Substitutions in an antibody Fv directed at a bacterial CheW-like domain

The target is a bacterial CheW-like domain-containing protein, of which the sequence shown may be a single domain. The site centres on its C-terminal strand and takes in neighbouring strands, loops and part of a helix.

Target sequence: MAQQYMPQQKTRTALVLFLKGVATPLLLYFDNPQAVYLEMKQLMKNPSPVLVEKEANGPVKKIAFVSTQISGVVLQDEVYV

Starting Fv: VH: QVQLVQSGAEVKKPGSSVKVSCKASGGISNNLNISWVRQAPGQGLEWMGWIIDGLGKTNYAQKFQGRVIITADESSNTAYMELNSLKSEDTAVYYCAKSVFVRESPDDPNPSYALHIWGQGTMVTVSS VL: DIVLTQTPLSLPVSLGDQASISCRSSQSISTDNIFSGLHWYLQKPGQSPKLLIYKASNRASGVPDRFSGSGSGTDFTLKISRVEAEDLGVYFCSQYEFFKSFTFGAGTKLELK

A model of the two together, with the target as the first chain:
């Protein structure tokens, strides 16, 4: 029933990075997004600023930001429809 | 593919509470970004609220504020919706739904955000 | 909160008819960024809703091209060029505010005359 609405879909995981003072969150893609997510959470616990530099796979290829500017991080499933 | 499997139907008396579960299975479990949506018989869809993993926060529609509690247990990949002080008008099918980014291709620079994966629904009947 | 008003609430058709469903928003909805969007869902009898159209005009994978969405700002339209039996059910428009809320219209039941 309705099989034409249930094709096999490709997926990936976005790391959604919220930075203080930046209205649009950054959508970042990594080979191991879970590991980066955990790293970002650990950095958020540390009050001392650290320069964070990452190479990524998506449209954003490189990013640098100060760890104390992180206001949130979310792993978000993504589906190509 | 991620599937959302909900707990079974319930019959409740007015004034009681109900807690519906929603287990994510069948795929990579990397977040519990779950909304709850209900549908009274013959009526439309009504968003109740969400929980978003990584934000540590919930948000509830104003109509349900104070009566609904949405929680998640990451160790079991299960979200819960508890509705308190039940009334007959709370009789409905309760759905959990997972929000995902949707886009046509990896090259699309602007994804959208949609309730794309839905549980099967849980009928809750509130009657004397 | 944003209110979505669908018209009509019931749309009786014959197979092969063109169908048109309207969704009007109480506030302007941007569809060209991540912060908001307008979607259409179809709920067939006994089933959960399924995403049909996203970002006002984009068909989800597997949705036939007889479905088209259009509109911007506060006025949005879903059209079916030739209704088939499998298209019967309830159509909902929906909007989101990014990581805040979702809203649904009341639904339009597409049914045979």
């Amino acid at each position: 029933m309705a099989q034409q609405y249930m094709p096999q879909q490709k997926t990936r995981t976005a790391l959604v990075l919220f930075l203080k003072g930046v209205a649009t969150p950054l959508l970042l893609y990594f080979d191991n997004p879970q590991a980066v997510y955990l790293e970002m959470k650990q950095l958020m616990k540390n009050p001392s600023p650290v320069l964070v530099e990452k190479e990524a796979n998506g449209p954003v290829k490189k990013i640098a930001f100060v760890s104390t500017q992180i206001s949130g991080v979310v792993l978000q499933d993504e589906v190509y429809v | 593919q991620v599937q959302l499997v909900q707990s079974g139907a319930e019959v409740k008396k007015p004034g009681s509470s109900v807690k519906v579960s929603c287990k994510a299975s069948g795929g990579i479990s990397n977040n519990l970004n779950i909304s709850w949506v209900r549908q009274a018989p013959g009526q439309g869809l009504e968003w109740m609220g969400w929980i978003i993993d990584g934000l540590g926060k919930t948000n509830y529609a104003q109509k349900f504020q104070g009566r609904v509690i949405i929680t998640a247990d990451e160790s079991s990949n299960t979200a819960y919706m508890e509705l308190n002080s039940l009334k007959s008008e709370d009789t409905a099918v309760y759905y959990c739904a997972k929000s995902v980014f949707v886009r046509e291709s990896p090259d699309d620079p602007n994804p959208s955000y949609a309730l794309h994966i839905w549980g099967q629904g849980t009928m809750v009947t509130v009657s004397s | 909160d944003i209110v979505l008003t669908q018209t009509p609430l019931s749309l009786p058709v014959s197979l092969g008819d063109q169908a048109s469903i309207s969704c009007r928003s109480s506030q302007s909805i941007s569809t060209d960024n991540i912060f908001s969007g307008l979607h259409w869902y179809l709920q067939k009898p006994g089933q959960s809703p399924k995403l049909l159209i996203y970002k006002a005009s984009n068909r989800a994978s597997g949705v036939p091209d007889r479905f088209s969405g259009s509109g911007s700002g506060t006025d949005f339209t879903l059209k079916i060029s030739r209704v088939e039996a499998e298209d019967l059910g309830v159509y909902f428009c929906s909007q989101y505010e990014f990581f805040k809320s979702f809203t649904f219209g009341a639904g339009t039941k597409l049914e045979l005359k």

All structures are predicted, and the binding outcomes are computed from them rather than measured. Numbering is sequential along each chain. Binder residues are marked HC (heavy chain) or LC (light chain), and unmarked residues belong to the target. Each variant is built on and compared with the reference, the best design up to that point.

In the starting model, HC CDR3 runs alongside the target's terminal strand, with HC F101 and HC R103 pairing backbone to backbone with it. HC F101 also packs against A14, V16, L27, Q76 and E78, while HC K98 and HC R103 form salt bridges with D77 and E78, respectively.

(1) For LC F35->M, LC S61->V and LC F98->V, predicted binding is flat. LC M35 only grazes A23 and T24, whereas the phenylalanine rested on T24 and P25. LC V61 trades packing on V81 for glancing contacts, and LC V98 lets go of P25. Other residues gain packing on V16, V74 and V79, so the lost contacts may be either minor or compensated. The starting design remains the reference.

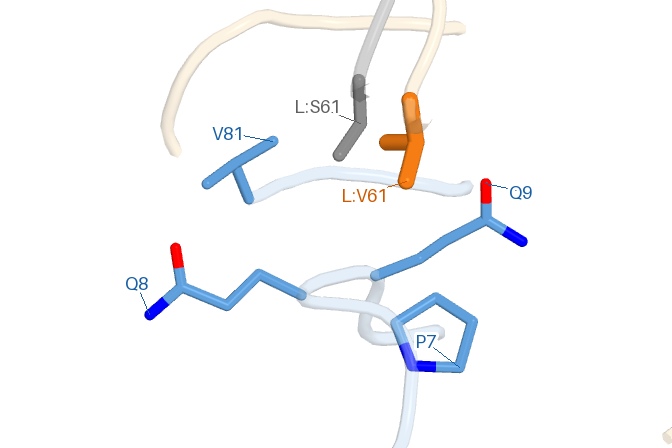
LC S61->V near target P7, Q8, Q9 and V81, with the old side chain in gray, the new one in orange and target residues in blue. Dashes in these pictures mark polar contacts in a single prediction; the text follows the consensus of the predictions, so the two can differ.

(2) Relative to the reference, HC N30->T, HC S99->L and HC P111->F are predicted to disfavor complex formation. HC T30, in CDR1, keeps the hydrogen bond to D77 but packs on T13 instead of bonding to it. The larger CDR3 residues find no new partners: HC L99 retains the backbone bond to Q76, and HC F111 stays on L27, from which LC I34 withdraws. Crowding is one possible explanation. The variant is set aside.

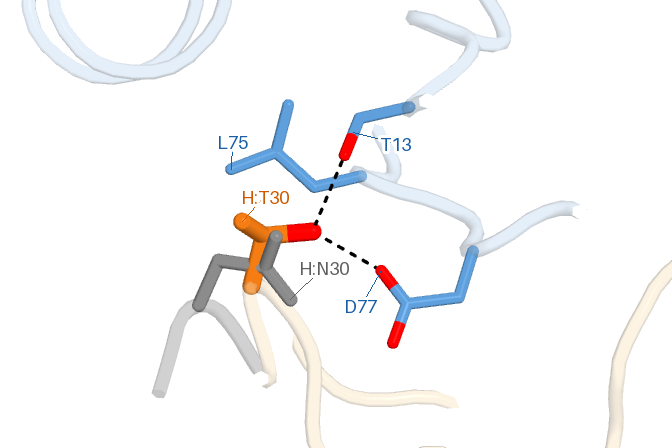
HC N30->T with target T13, L75 and D77.

(3) The prediction for HC D53->L and HC E104->V is that binding holds steady. Neither acidic residue was firmly engaged, and their replacements merely brush Y37 and V81, respectively. Added hydrophobicity probably offers little where so little is buried. The reference is unchanged.

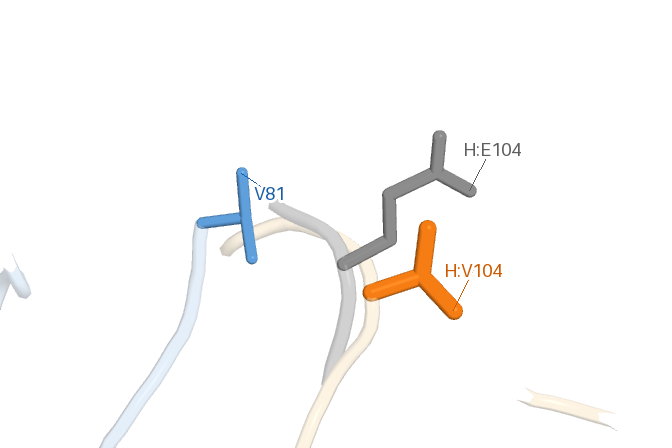
HC E104->V beside target V81.

(4) With HC N30->T and LC S61->Y, modelled binding comes out stronger than for the reference. HC T30 now lies against L75, Q76 and D77 while bonding to D77, a role suited to a side chain with both a methyl and a hydroxyl. LC Y61, in CDR2, packs on Q8 and Q9, where the serine touched V81. Threonine sat differently in variant 2, so its effect may depend on context, and neither substitution can be credited alone. Both are carried forward.

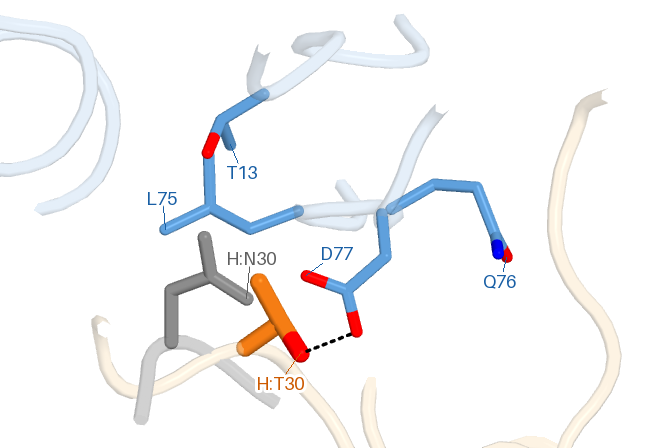
HC N30->T with target T13, L75, Q76 and D77.

(5) For HC N31->F, HC K98->L and HC R103->Y, predicted binding is sharply down. No reliable pose is obtained, so the new contacts are unknown. In the reference, HC N31 bonds to Y37 and the L75 backbone, HC K98 pairs with D77, and HC R103 engages E78 and Y29. Removing both positive charges facing this acidic stretch is a plausible cause, although the asparagine may matter too. None is retained.

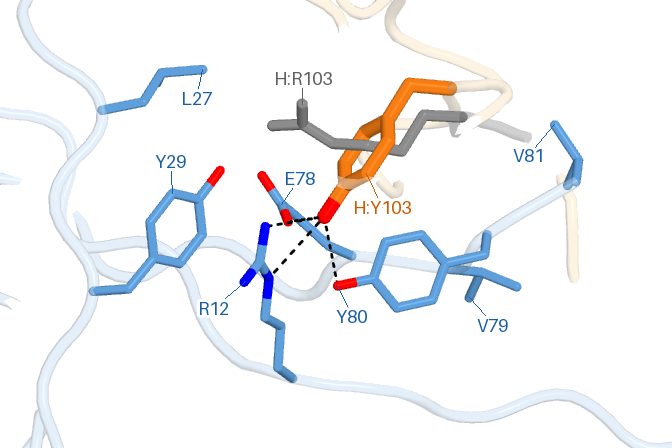
HC R103->Y with target residues including R12, Y29, E78 and V79.

(6) Relative to the reference, HC V102->I and LC F99->L are expected to favor complex formation. HC I102 packs on V79 as valine did, with a slightly larger branched side chain. LC L99, in CDR3, keeps the contact with F18 and gives up V74. A snugger hydrophobic fit is conceivable, but the contacts do not explain the gain. This variant becomes the reference.

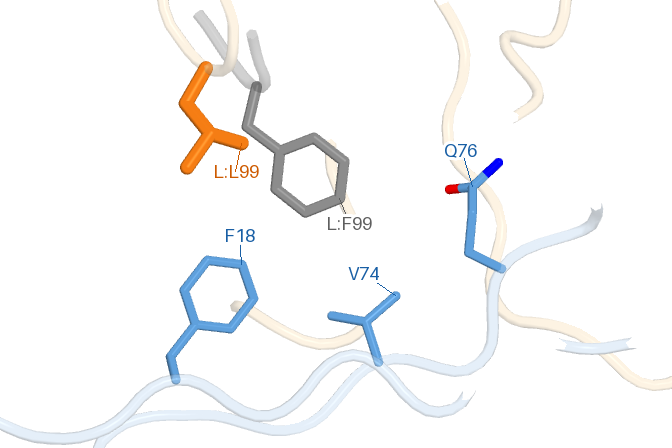
LC F99->L with target F18, V74 and Q76.

(7) With HC Y113->G and LC L99->M, predicted binding deteriorates markedly. HC Y113 only skimmed Q76, and glycine makes no lasting contact. LC M99 still packs on F18. Elsewhere, HC T30 loses its packing on Q76, HC H116 on V79 and LC F98 on P25. These scattered changes suggest that the tyrosine may support the shape of CDR3, although the more flexible methionine could contribute. Both are discarded.

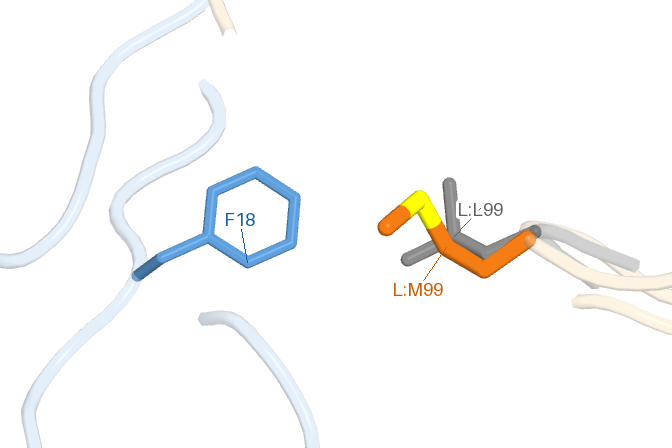
LC L99->M beside target F18.

(8) With HC L55->K, HC I102->F and HC D108->E, modelled binding comes out much weaker than for the reference. HC L55, in CDR2, covered F18, G72 and V74, but lysine reaches only V74, and its charge is a poor match for this nonpolar patch. HC F102 remains on V79 while HC H116 leaves it, perhaps displaced by the ring. HC E108, like the aspartate, hardly meets P59. The reference stands.

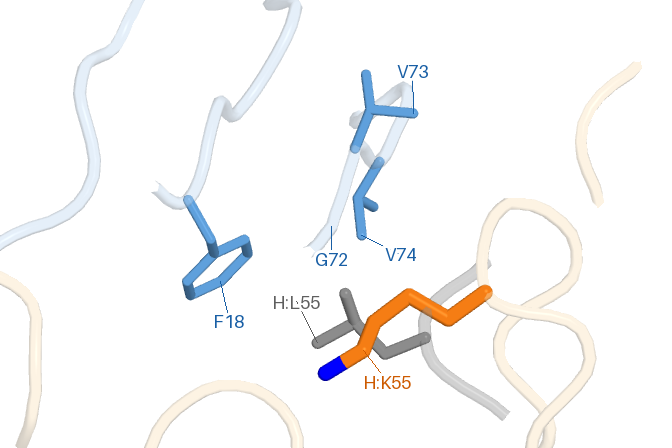
HC L55->K with target F18, G72, V73 and V74.

(9) For HC T30->N and HC I102->R, predicted binding is far down. Restoring asparagine does not restore its starting contacts: HC N30 leaves L75, Q76 and D77 and only grazes Q34. HC N31 also loses its Y37 bond, V74 packing and backbone pairing with L75, suggesting that CDR1 has shifted. HC R102 still packs on V79 but brings a charge to a hydrophobic contact. Neither is kept.

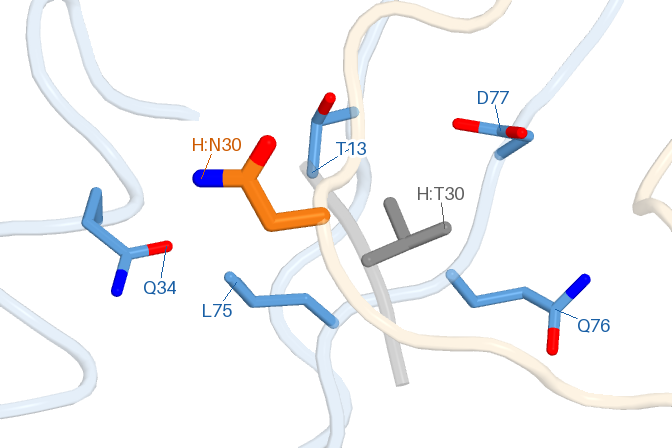
HC T30->N with target T13, Q34, L75, Q76 and D77.

(10) Relative to the reference, HC T30->V, HC Y113->F and LC F98->N are predicted to disfavor complex formation strongly. Valine resembles threonine in shape but lacks the hydroxyl, and HC V30 retains only L75, with no bond to D77. HC F113 packs on Q76, while LC N98 leaves P25. Because losing that P25 contact was tolerated in variant 1, the missing D77 bond is a likelier, though unproven, cause. The variant is dropped.

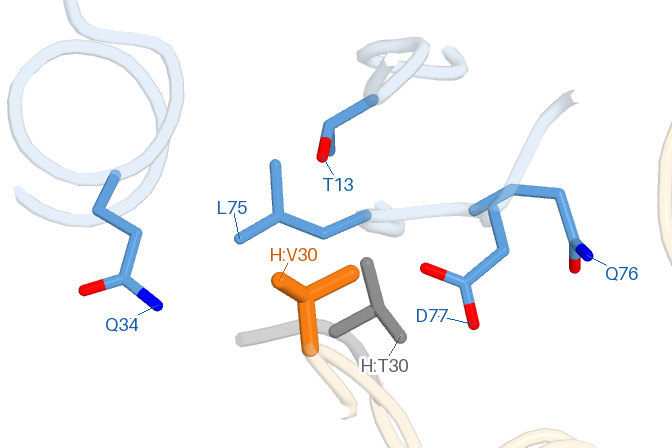
HC T30->V with target T13, Q34, L75, Q76 and D77.

(11) The prediction for HC T30->Q, HC F101->V and HC E104->L is that binding deteriorates substantially. HC V101 preserves the backbone pairing with D77 and V79 but no longer reaches A14 or V16, presumably leaving space that the ring filled. HC Q30 loses D77 and merely brushes Q34, and HC N31 sheds the same contacts as in variant 9. New packing of HC L104 on V81 does not appear to compensate. The reference is retained.

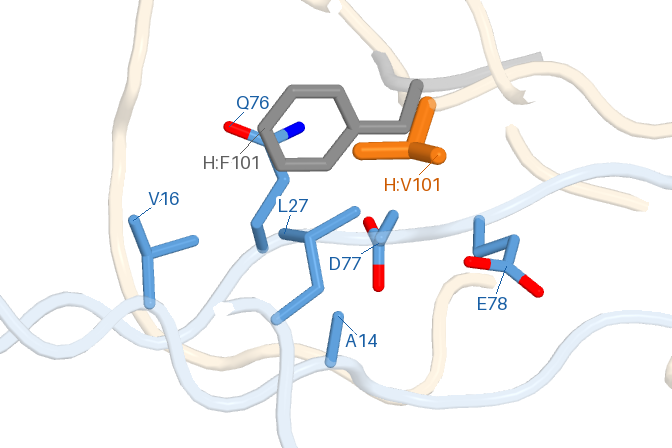
HC F101->V with target residues including A14, V16, L27 and Q76.

(12) With HC T30->A, HC L55->G and HC E104->K, modelled binding comes out weaker than for the reference. HC A30 cannot offer a side-chain bond to D77 and only skims Q34, and HC G55 has no side chain to cover F18, G72 and V74. HC K104 remains marginal at V81, so the two truncations are the more probable causes. None is adopted.

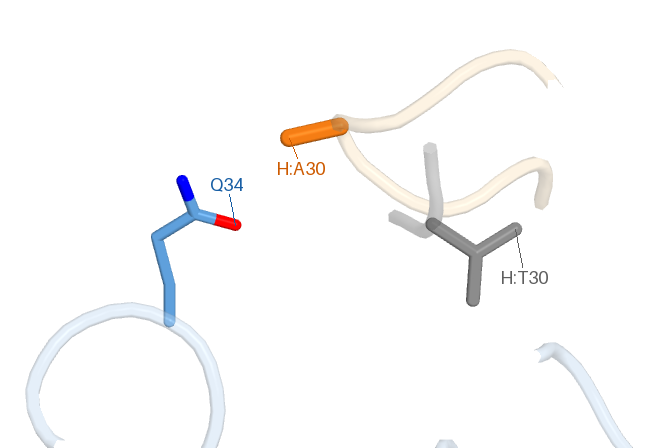
HC T30->A near target Q34, with the old binder laid onto the new pose.

(13) For HC S99->A and HC R103->K, predicted binding is steeply down. Both conservative substitutions preserve the polar contacts: HC A99 keeps its backbone bond to Q76, and HC K103 still bonds to Y29 and pairs with E78. However, lysine lacks arginine's flat guanidinium group and no longer packs on Y29, and HC T30 detaches from Q76 and D77. Charge alone may be insufficient at HC 103, or the serine may help shape the loop. The reference is unchanged.

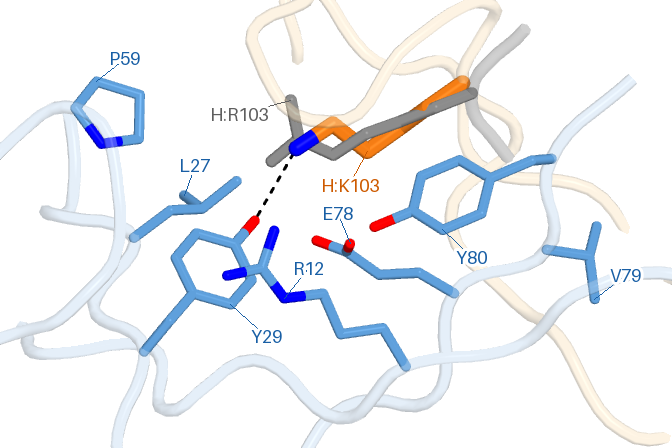
HC R103->K with target residues including R12, Y29, E78 and Y80.

(14) Relative to the reference, HC L55->F and HC P111->V are expected to leave complex formation essentially unaffected. HC F55 covers the same F18, G72 and V74 patch as leucine, and HC V111 takes over the contact with L27. Together with variants 8 and 12, this suggests that HC 55 suits a sizeable hydrophobic residue, whether aliphatic or aromatic. The pair is not carried forward.

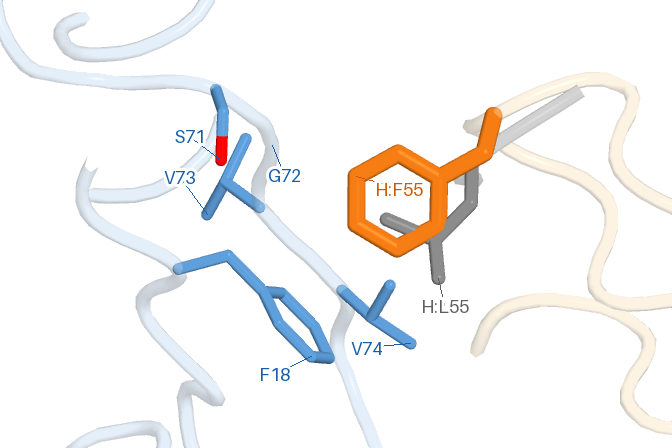
HC L55->F with target residues including F18, G72 and V74.

(15) With HC N31->Y and HC P106->S, predicted binding deteriorates. HC Y31 packs on Q34 and L75 but forfeits the V74 contact and the hydrogen bonds to Y37 and the L75 backbone. Its neighbour HC T30 comes away from Q76 and D77. HC S106 reproduces the proline's contacts with R12 and Y80, which points to the bulky tyrosine as the likelier problem. Both are set aside.

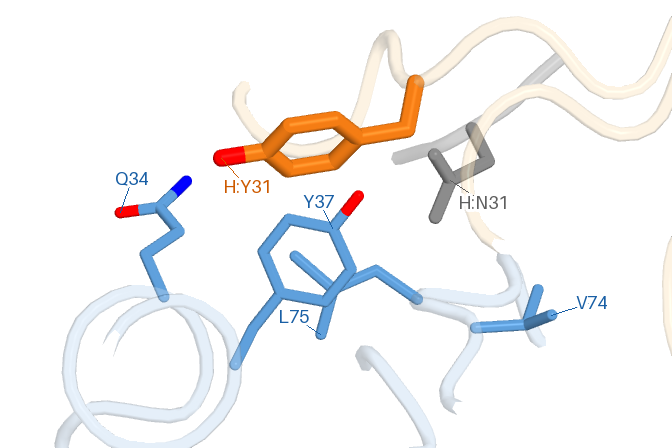
HC N31->Y with target Q34, Y37, V74 and L75.

(16) With HC T30->Q and LC F35->E, modelled binding comes out about equal to the reference. Here HC Q30 bonds to D77, including its backbone, and LC E35 replaces packing on T24 with a hydrogen bond. Glutamine missed D77 in variant 11, which suggests that keeping this contact matters more than having threonine itself, and that the accompanying substitutions shaped that earlier result. The reference stands.

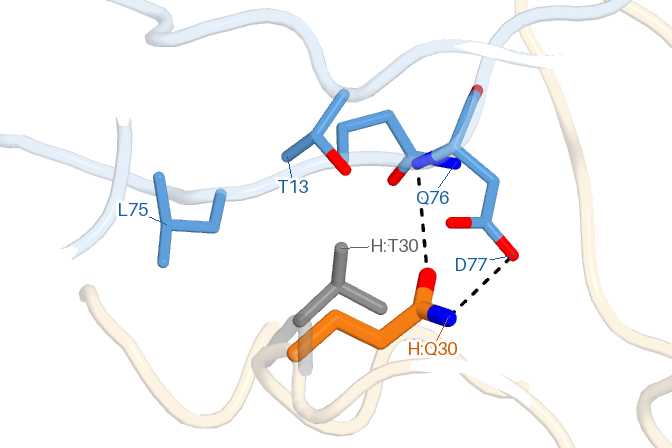
HC T30->Q with target T13, L75, Q76 and D77.

(17) For HC S29->K, HC N31->H and HC I52->L, predicted binding is up. HC H31 retains the asparagine's bonds to Y37 and L75 and its packing on V74, and adds packing on Y37 and a backbone bond to Q76. The compact, polar imidazole appears to supply a ring surface without sacrificing hydrogen bonds. HC K29 loses the serine's backbone bond to Q34, and both it and HC L52 touch the target only lightly. Histidine is thus the most plausible contributor, although it is not tested alone. All three are kept.

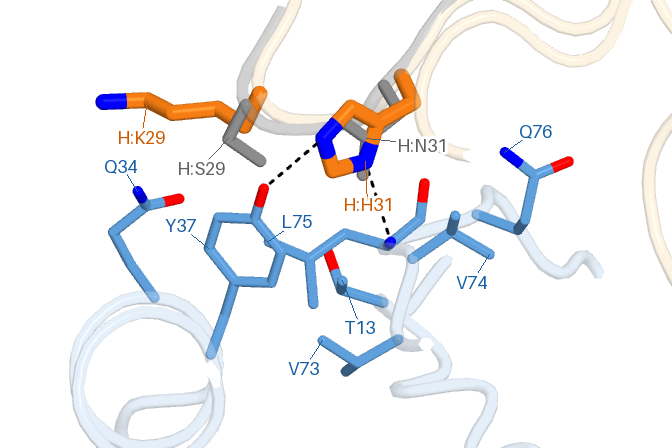
HC N31->H and HC S29->K with target residues including Q34, Y37, V74, L75 and Q76.

Variant 17 is the best design overall, with a confidently modelled interface and predicted binding far stronger than at the start. It carries HC S29->K, HC N30->T, HC N31->H, HC I52->L, HC V102->I, LC S61->Y and LC F99->L.

Final Fv: VH: QVQLVQSGAEVKKPGSSVKVSCKASGGIKTHLNISWVRQAPGQGLEWMGWILDGLGKTNYAQKFQGRVIITADESSNTAYMELNSLKSEDTAVYYCAKSVFIRESPDDPNPSYALHIWGQGTMVTVSS VL: DIVLTQTPLSLPVSLGDQASISCRSSQSISTDNIFSGLHWYLQKPGQSPKLLIYKASNRAYGVPDRFSGSGSGTDFTLKISRVEAEDLGVYFCSQYEFLKSFTFGAGTKLELK

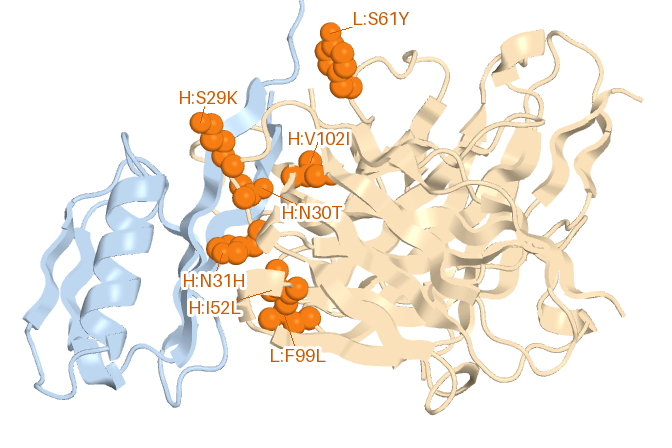
The final complex, with the target in pale blue, the binder in pale orange and side chains that differ from the start as orange spheres.

The predictions favor a binder that pairs its backbone with the target's terminal strand from L75 to V79 and complements the side chains on either side. Since every variant combines substitutions, the preferences at single positions are inferences. In HC CDR3, they are for HC K98 and HC R103 opposite D77 and E78, a large aromatic residue at HC 101 reaching V16 and L27, and isoleucine at HC 102 against V79. In HC CDR1, they are for a hydrogen-bond donor to D77 at HC 30, such as threonine, and a compact polar residue at HC 31, histidine in the best design, engaging Y37 and L75.

The patch around F18 and V74 appears to suit leucine or phenylalanine at HC 55, with LC L99 alongside, and LC Y61 adds packing on Q8 and Q9. LC 35 and the marginal HC 53 look more permissive. The predictions argue against replacing the basic residues of HC CDR3, shrinking HC F101, placing phenylalanine or tyrosine at HC 31, putting charges on the hydrophobic contacts at HC 55 and HC 102, and introducing glycine at HC 55 or HC 113.